# Design review: a minibinder for a Xanthomonadaceae sensor histidine kinase

The target was a sensor histidine kinase from a Xanthomonadaceae bacterium, possibly just one domain of the protein. The binder was a 65-residue minibinder with two helices joined by a loop.

Target sequence: MRSAAFPDNELERIEALKDLAILDSVPEQSFDDLALLAATICDAPASLVSLDDGQRQWFKSSHGIGLEQTGREMSFCAHAILQPGEIMEVPDATQDERFADNPLVTGEQQVRFYVGAPLVTEEGHALGTLCVLDRRPRHLKPHQRAACRRSHGKLSHS

Starting binder: DDDDDDDDDDDDDAFQAFFWGETDGLLELAKNKRDDGGKELLRKLIDLLQRFLRRRRRRRRRRRR

Predicted starting complex, target first:
Amino acid sequence: MRSAAFPDNELERIEALKDLAILDSVPEQSFDDLALLAATICDAPASLVSLDDGQRQWFKSSHGIGLEQTGREMSFCAHAILQPGEIMEVPDATQDERFADNPLVTGEQQVRFYVGAPLVTEEGHALGTLCVLDRRPRHLKPHQRAACRRSHGKLSHS
Amino acid sequence: DDDDDDDDDDDDDAFQAFFWGETDGLLELAKNKRDDGGKELLRKLIDLLQRFLRRRRRRRRRRRR
Repeated sequence: MRSAAFPDNELERIEALKDLAILDSVPEQSFDDLALLAATICDAPASLVSLDDGQRQWFKSSHGIGLEQTGREMSFCAHAILQPGEIMEVPDATQDERFADNPLVTGEQQVRFYVGAPLVTEEGHALGTLCVLDRRPRHLKPHQRAACRRSHGKLSHS
Repeated sequence: DDDDDDDDDDDDDAFQAFFWGETDGLLELAKNKRDDGGKELLRKLIDLLQRFLRRRRRRRRRRRR
């Protein structure tokens, strides 16, 4: 299991997150609806609105998975926010060196598939992600991870 | 034209109609699935969420009138 590095602008990022007054707030229907919509769009059983406060990921909304927060060391979201302009896709977490030993993968949740889109403020700070999760690996078309690339190696020599 | 109907919350109603209209559009695009369509739809959904957060932040900063 590999913990994510911190973003270069972490202090400003944390200030932006605190300015929303969203951490540890009560559940809100609008966020629950958006989480459900993300799961529906991606045809996945679970989704999260996850916020990274530098110490933990805290879930403003949790659909289809019974978690309130985790430590940052277990966070897929912490990796995704390092590239704010990119959606991070993990087709099979058991074959990803960052996550194969992750308790979310090896434990009760049995996470296999992850897709996370960073939540970026107007100022460019990635506060967390809107993400979807599945217990089954899913095959993604182009841009699959390097671990999955090993099954394509024969094409490169023909 | 709409001088006395249900216009007492027109601004909020207009935003909600826009917001839900956009989510319906995203669901329609999901039904018309394309290569990498899920990523495209997630990007659009994240944009909507970011707009929602901007509106939330403005409303909280007003506190009271």

The site was a hydrophobic surface formed by the target's helical residues F31, L34, L37, A38 and I41 and strand residues A117, P118, L119 and L130. Acidic target residues, including D19, E28, D33, E122 and E123, lined its rim.

Every structure and binding outcome here was computed, and none was measured in an assay. Each round mutated the running best, initially the starting binder. Mutations always refer to binder positions.

## Round 1: L42E and R56Y

What L42E and R56Y did, basically, was reduce predicted binding, and neither was kept. Binder L42, in the second helix, had grazed target A38, C42, I87 and V115. Binder R56 had formed a salt bridge with target E28 near the like-charged K60. The variant could not be placed confidently. A charge in the nonpolar surroundings of position 42 was a plausible cost, but the effects could not be separated.

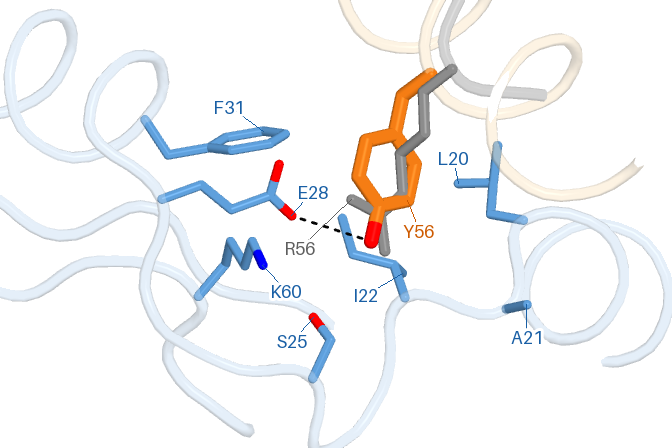
R56Y near target L20, I22, E28, F31 and K60, with the old side chain gray, the new one orange and target residues blue. Each close-up shows one of several predicted models, with close polar atoms joined by dashes; some don't hold up in repeat predictions, and the text doesn't count them.

## Round 2: W20Y and I46H

With W20Y and I46H, predicted binding came out weaker than for the running best, which stayed in place. Binder W20, in the first helix, had rested on target D33, and binder I46, in the second, on target A117, P118, L119 and L130. No reliable pose emerged. Polar histidine may have suited that hydrophobic strand surface poorly.

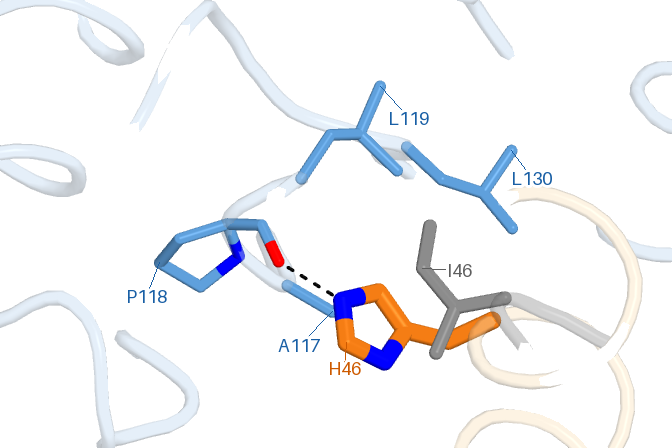
I46H beside target A117, P118, L119 and L130.

## Round 3: W20Y and G37E

When W20Y and G37E were introduced, predicted binding improved, and both were carried forward. Binder Y20 only brushed target Q29, S30 and D33, and loop position 37 had no steady contact before or after, so direct contacts did not explain the gain.

Elsewhere, binder F19 reached target S30, binder K33 reached target I41, and binder D36 hydrogen-bonded to the backbone of target Q144, though binder R57 lost its salt bridge to target D19. The reappearance of W20Y pointed to I46H as the likelier problem in round 2.

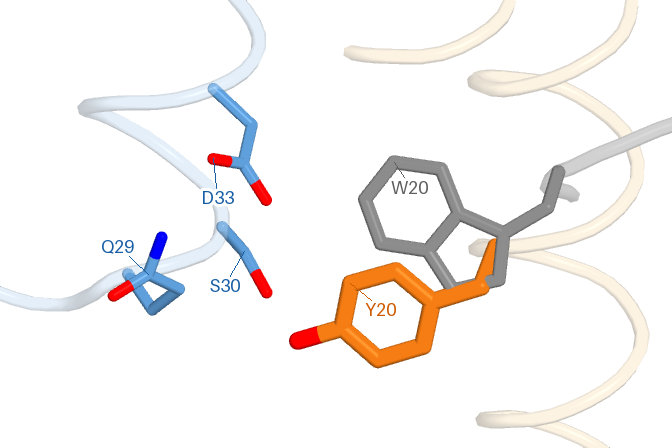
W20Y beside target Q29, S30 and D33.

## Round 4: L45V and R56T

L45V with R56T was likely very detrimental to binding, by prediction, and was dropped. Binder L45 had sat centrally against target L34, L37, A38, I41 and L130. Binder R56 had bridged to target E28 and hydrogen-bonded to the backbone of L20 and A21. The variant's pose was uncertain, but both replacements were shorter and beta-branched, which could have cost reach and helix stability.

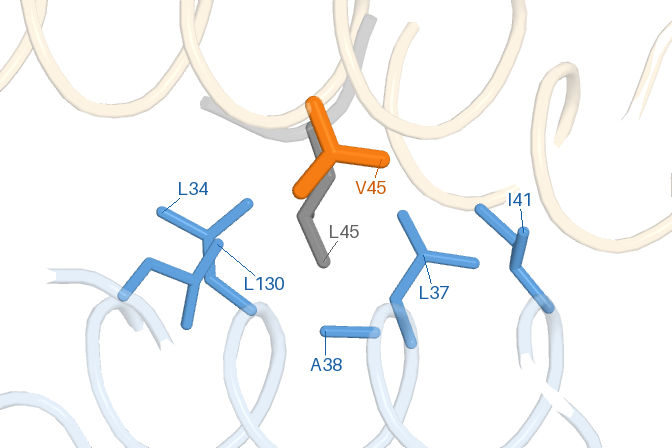
L45V among target L34, L37, A38, I41 and L130.

## Round 5: R54H and R61Y

R54H and R61Y left the binder's modelled hold looser, and both were discarded. Late in the second helix, binder H54 still touched target E122 but lacked arginine's salt bridge. Binder Y61 made no steady contact where arginine had paired with target D19. The binder's loop also lost contacts with target K141 and Q144. Removing positive charge opposite the acidic rim probably hurt.

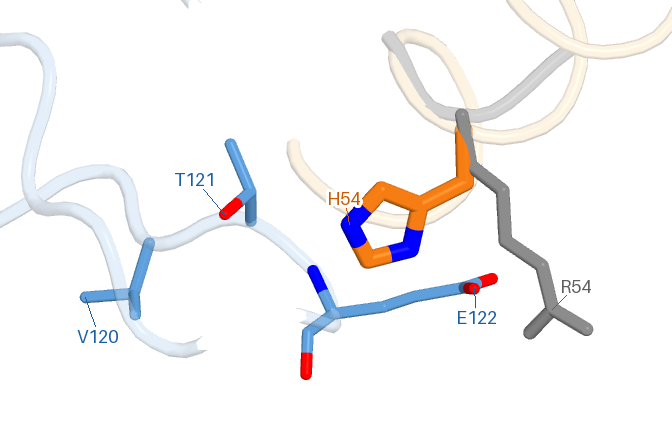
R54H near target V120, T121 and E122.

## Round 6: L27W and L42V

L27W and L42V were expected to weaken binding greatly, and the running best stood. Binder L27, in the first helix, had lain against target L37, while binder L42 had skimmed a patch including target A38, C42 and I87. No trustworthy pose was found. Tryptophan's rigid bulk or valine's poor fit to a helix could have been responsible.

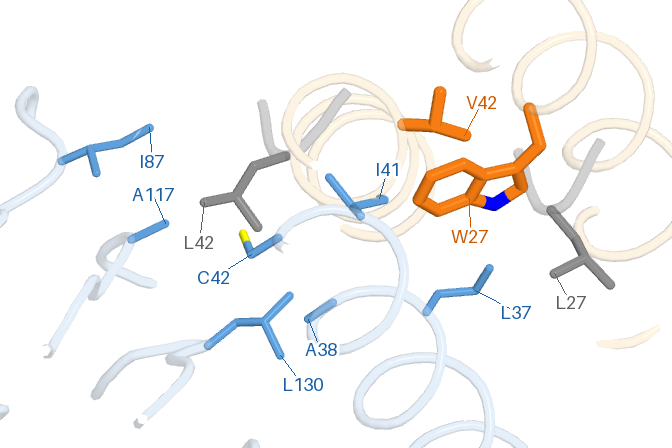
L42V and L27W, with the variant laid onto the earlier design's pose, near target L37, A38, I41, C42 and I87.

## Round 7: T23L and L27F

What T23L and L27F did was boost predicted binding, giving a new running best. Binder T23 had touched only target L37, whereas leucine also covered D33 and L34. Binder F27 kept target L37 and added L36. Broader nonpolar coverage of this target helix probably outweighed lost contacts at binder R57 and R64, though neither mutation could be credited alone.

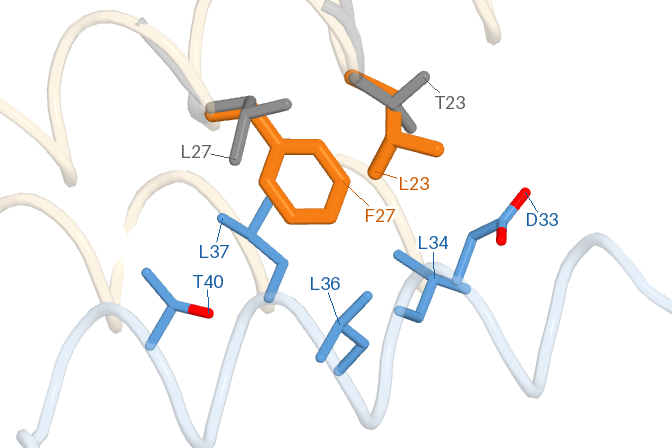
T23L and L27F against target D33, L34, L36, L37 and T40.

## Round 8: K33E and R61T

With K33E and R61T, computed binding came out far weaker, and neither was retained. In the binder's loop, K33 had packed against target I41, hydrogen-bonded to its backbone and formed a salt bridge with target D43. Glutamate exchanged all of this for a salt bridge with target R150. Binder T61 lost the pairing with target D19. The new ion pair apparently did not compensate.

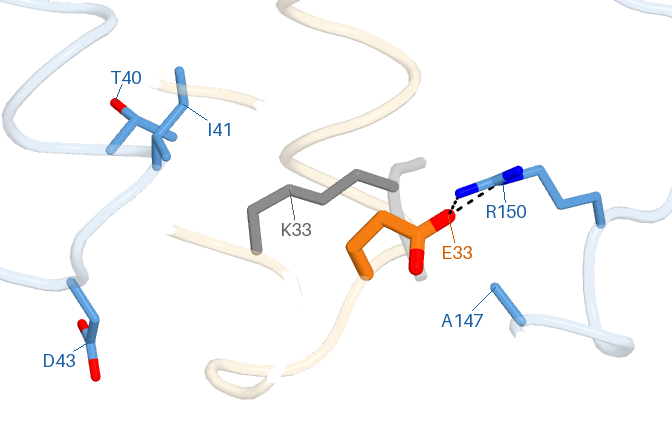
K33E near target I41, D43 and R150.

## Round 9: Y20R and F52Y

When Y20R and F52Y were introduced, predicted binding was essentially unchanged, so the running best stayed. Binder Y20 had by then acquired a hydrogen bond to target S30, while arginine found no steady partner. Binder Y52, in the second helix, lay on target S30 and F31 just as phenylalanine had. Both positions seemed tolerant, unless opposing effects cancelled.

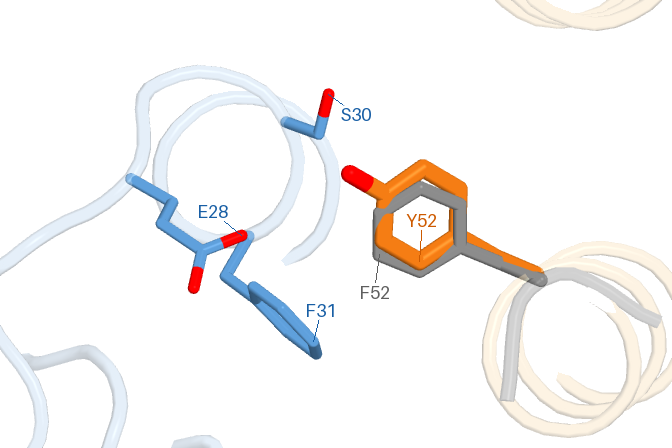
F52Y beside target E28, S30 and F31.

## Round 10: D36Y and R43K

D36Y with R43K was likely detrimental to binding in the model, and was set aside. Binder D36 had rested against target H143, whereas tyrosine merely grazed target R145. Binder K43 preserved arginine's contact with target I87. Binder K33 also lost its packing on target I41 and its salt bridge with D43, suggesting a disturbed loop.

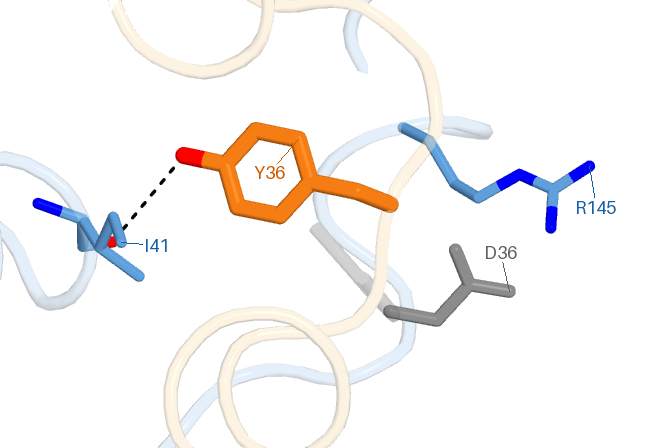
D36Y, with the old binder laid onto the new pose, near target I41 and R145.

## Round 11: K33R and R56Q

K33R and R56Q left the predicted hold much looser and were rejected. Binder R33 kept the contacts with target I41 but, despite its charge, lost the salt bridge with D43. Binder Q56 barely reached target L20, E28 and F31, giving up arginine's salt bridge to E28 and hydrogen bond to the L20 backbone. Either loss could have driven the decline.

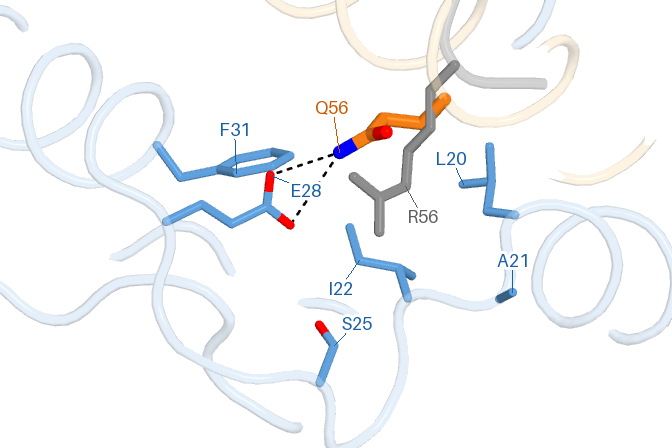
R56Q near target L20, I22, E28 and F31.

## Round 12: K33H and L49V

K33H and L49V were expected to weaken binding sharply, and neither was adopted. Binder H33 retained only the hydrogen bond to the backbone of target I41. Binder L49, in the middle of the second helix, had spanned target F31, L34, L119 and L130, but valine reached only L34 and L119. The shorter side chain probably underfilled the hydrophobic center, compounding the losses in the loop.

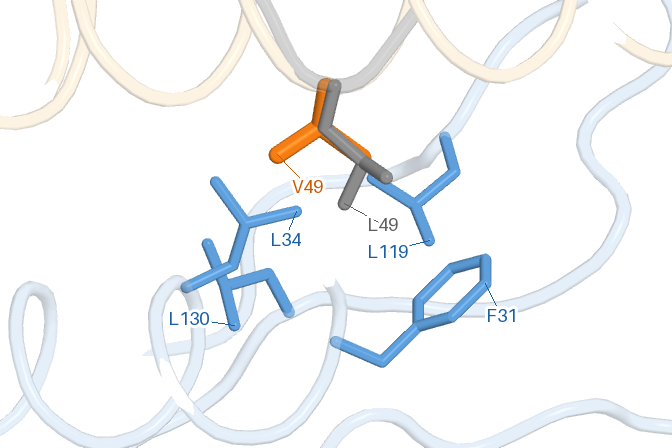
L49V among target F31, L34, L119 and L130.

## Round 13: I46P and R54H

What I46P and R54H did was reduce predicted binding severely, leaving the running best in place. Binder I46 had packed against target A117 and L130, and binder R54 had paired with target E122. The variant had no dependable pose. Proline lacks the backbone hydrogen a helix needs and probably distorted this one, although R54H had also appeared in a weaker prediction.

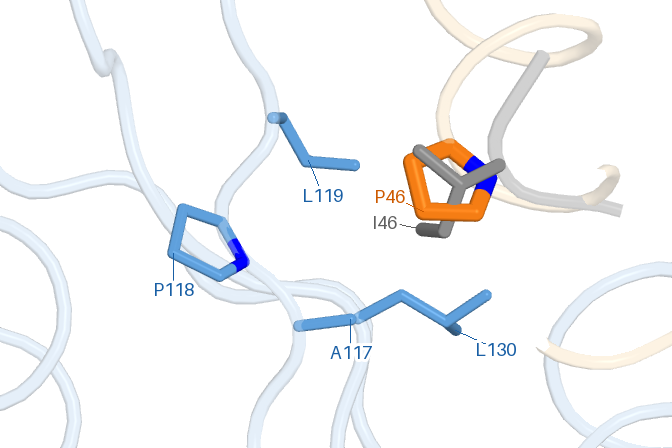
I46P beside target A117, P118, L119 and L130.

## Round 14: D36R and Q50L

With D36R and Q50L, modelled binding came out weaker, and both were dropped. Binder R36 only skimmed target P142 and H143, where aspartate had packed against H143. In the binder's second helix, L50 still touched target L119 and V120 but could not make glutamine's hydrogen bond to the V120 backbone. That loss may have mattered, as may binder K33 losing its packing on target I41.

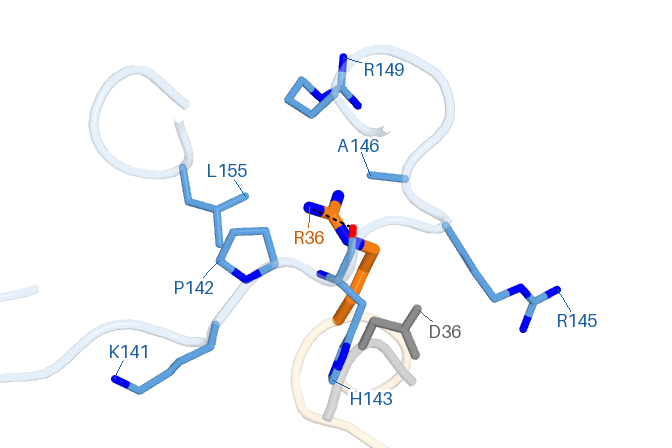
D36R near target K141, P142, H143 and R145.

## Round 15: L41Y and L42M

When L41Y and L42M were introduced, predicted binding was weakened, and neither was kept. Binder Y41 touched target I41 as leucine had. Binder M42 left target I87 and extended toward C42, L130, C131 and V132. Meanwhile, binder K33 lost its packing on target I41 and its salt bridge with D43. The longer side chains may have unsettled the neighboring loop.

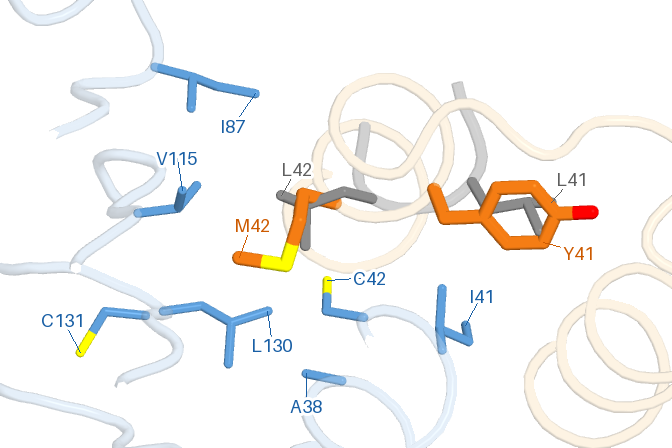
L42M and L41Y near target I41, C42, I87, L130 and C131.

## Round 16: F27R and R56Y

F27R with R56Y was likely beneficial for binding, as computed, and became the running best. Binder R27 gave up target L36 but stayed on L37 and added a salt bridge with D33. Binder Y56 packed against target L20, I22, E28 and F31, replacing the salt bridge to E28 with a hydrogen bond and removing a like charge near target K60.

Tyrosine seemed to offer nonpolar coverage and polar reach that threonine and glutamine lacked, though F27R may have contributed as much. In hindsight, L42E was the likelier liability in round 1.

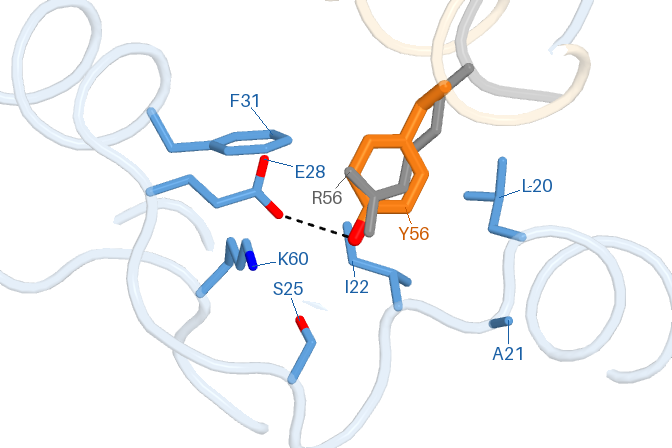
R56Y among target L20, I22, E28, F31 and K60.

## Round 17: F52Y and R60Q

F52Y and R60Q left the predicted hold tighter, and both were kept. Binder Y52 again matched phenylalanine's contacts with target S30 and F31. Near the end of the second helix, binder Q60 still packed on target L20 and A21, but the hydrogen bond moved from the backbone of D19 to that of A21. Binder R64 gained a salt bridge and a backbone hydrogen bond with target D19. Round 9 hinted that R60Q mattered more, but did not isolate it.

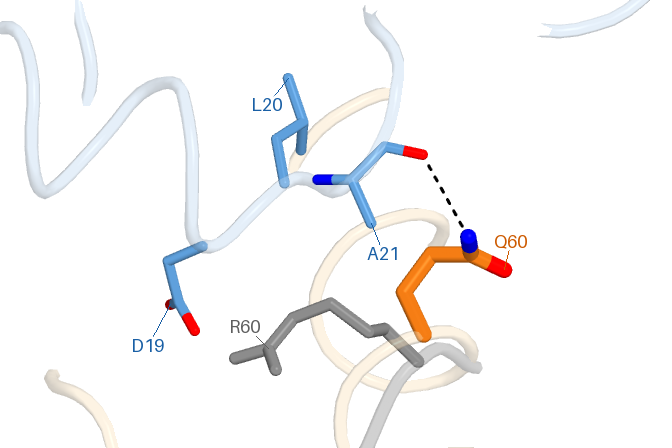
R60Q beside target D19, L20 and A21.

## What the predictions favor

The round 17 design was the overall best, with a confidently modelled interface and far stronger predicted binding than the start. It carried W20Y, T23L, L27R, G37E, F52Y, R56Y and R60Q.

Final binder: DDDDDDDDDDDDDAFQAFFYGELDGLRELAKNKRDDEGKELLRKLIDLLQRYLRRYRRRQRRRRR

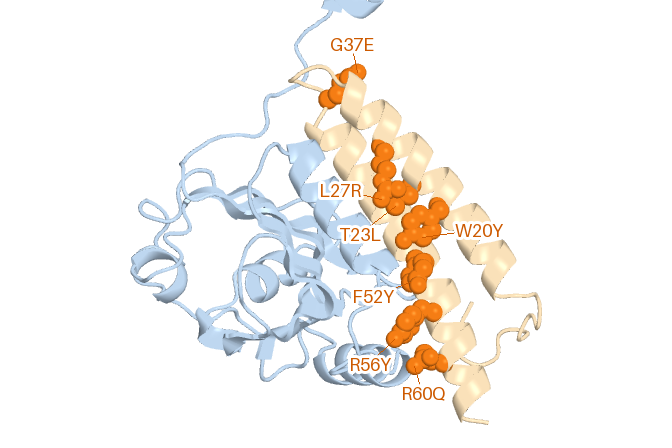
The final complex, with the target pale blue, the binder pale orange and side chains that differ from the start as orange spheres.

Because mutations came in pairs, preferences at single positions remained inferences. At the center, the predictions favored full-sized aliphatic side chains: binder L45, I46 and L49 covered the surface around target L34, L119 and L130, with L23 and L53 extending the coverage. Leucine was also preferred at binder positions 41 and 42.

At the edges, they favored side chains combining packing with a polar bond: binder Y20 and R27 at target D33, Y56 at E28, and Q50 and Q60 at the backbone of V120 and A21. Binder R54, R57, R61 and R64 supplied positive charge opposite target E122, E123 and D19. In the binder's loop, K33 and D36 were best left alone, as every variant replacing either had weaker predicted binding.

The changes to avoid, on these predictions, were shortening the central leucines, putting charge, histidine or proline into the hydrophobic face, and removing the arginines at binder positions 54 and 61.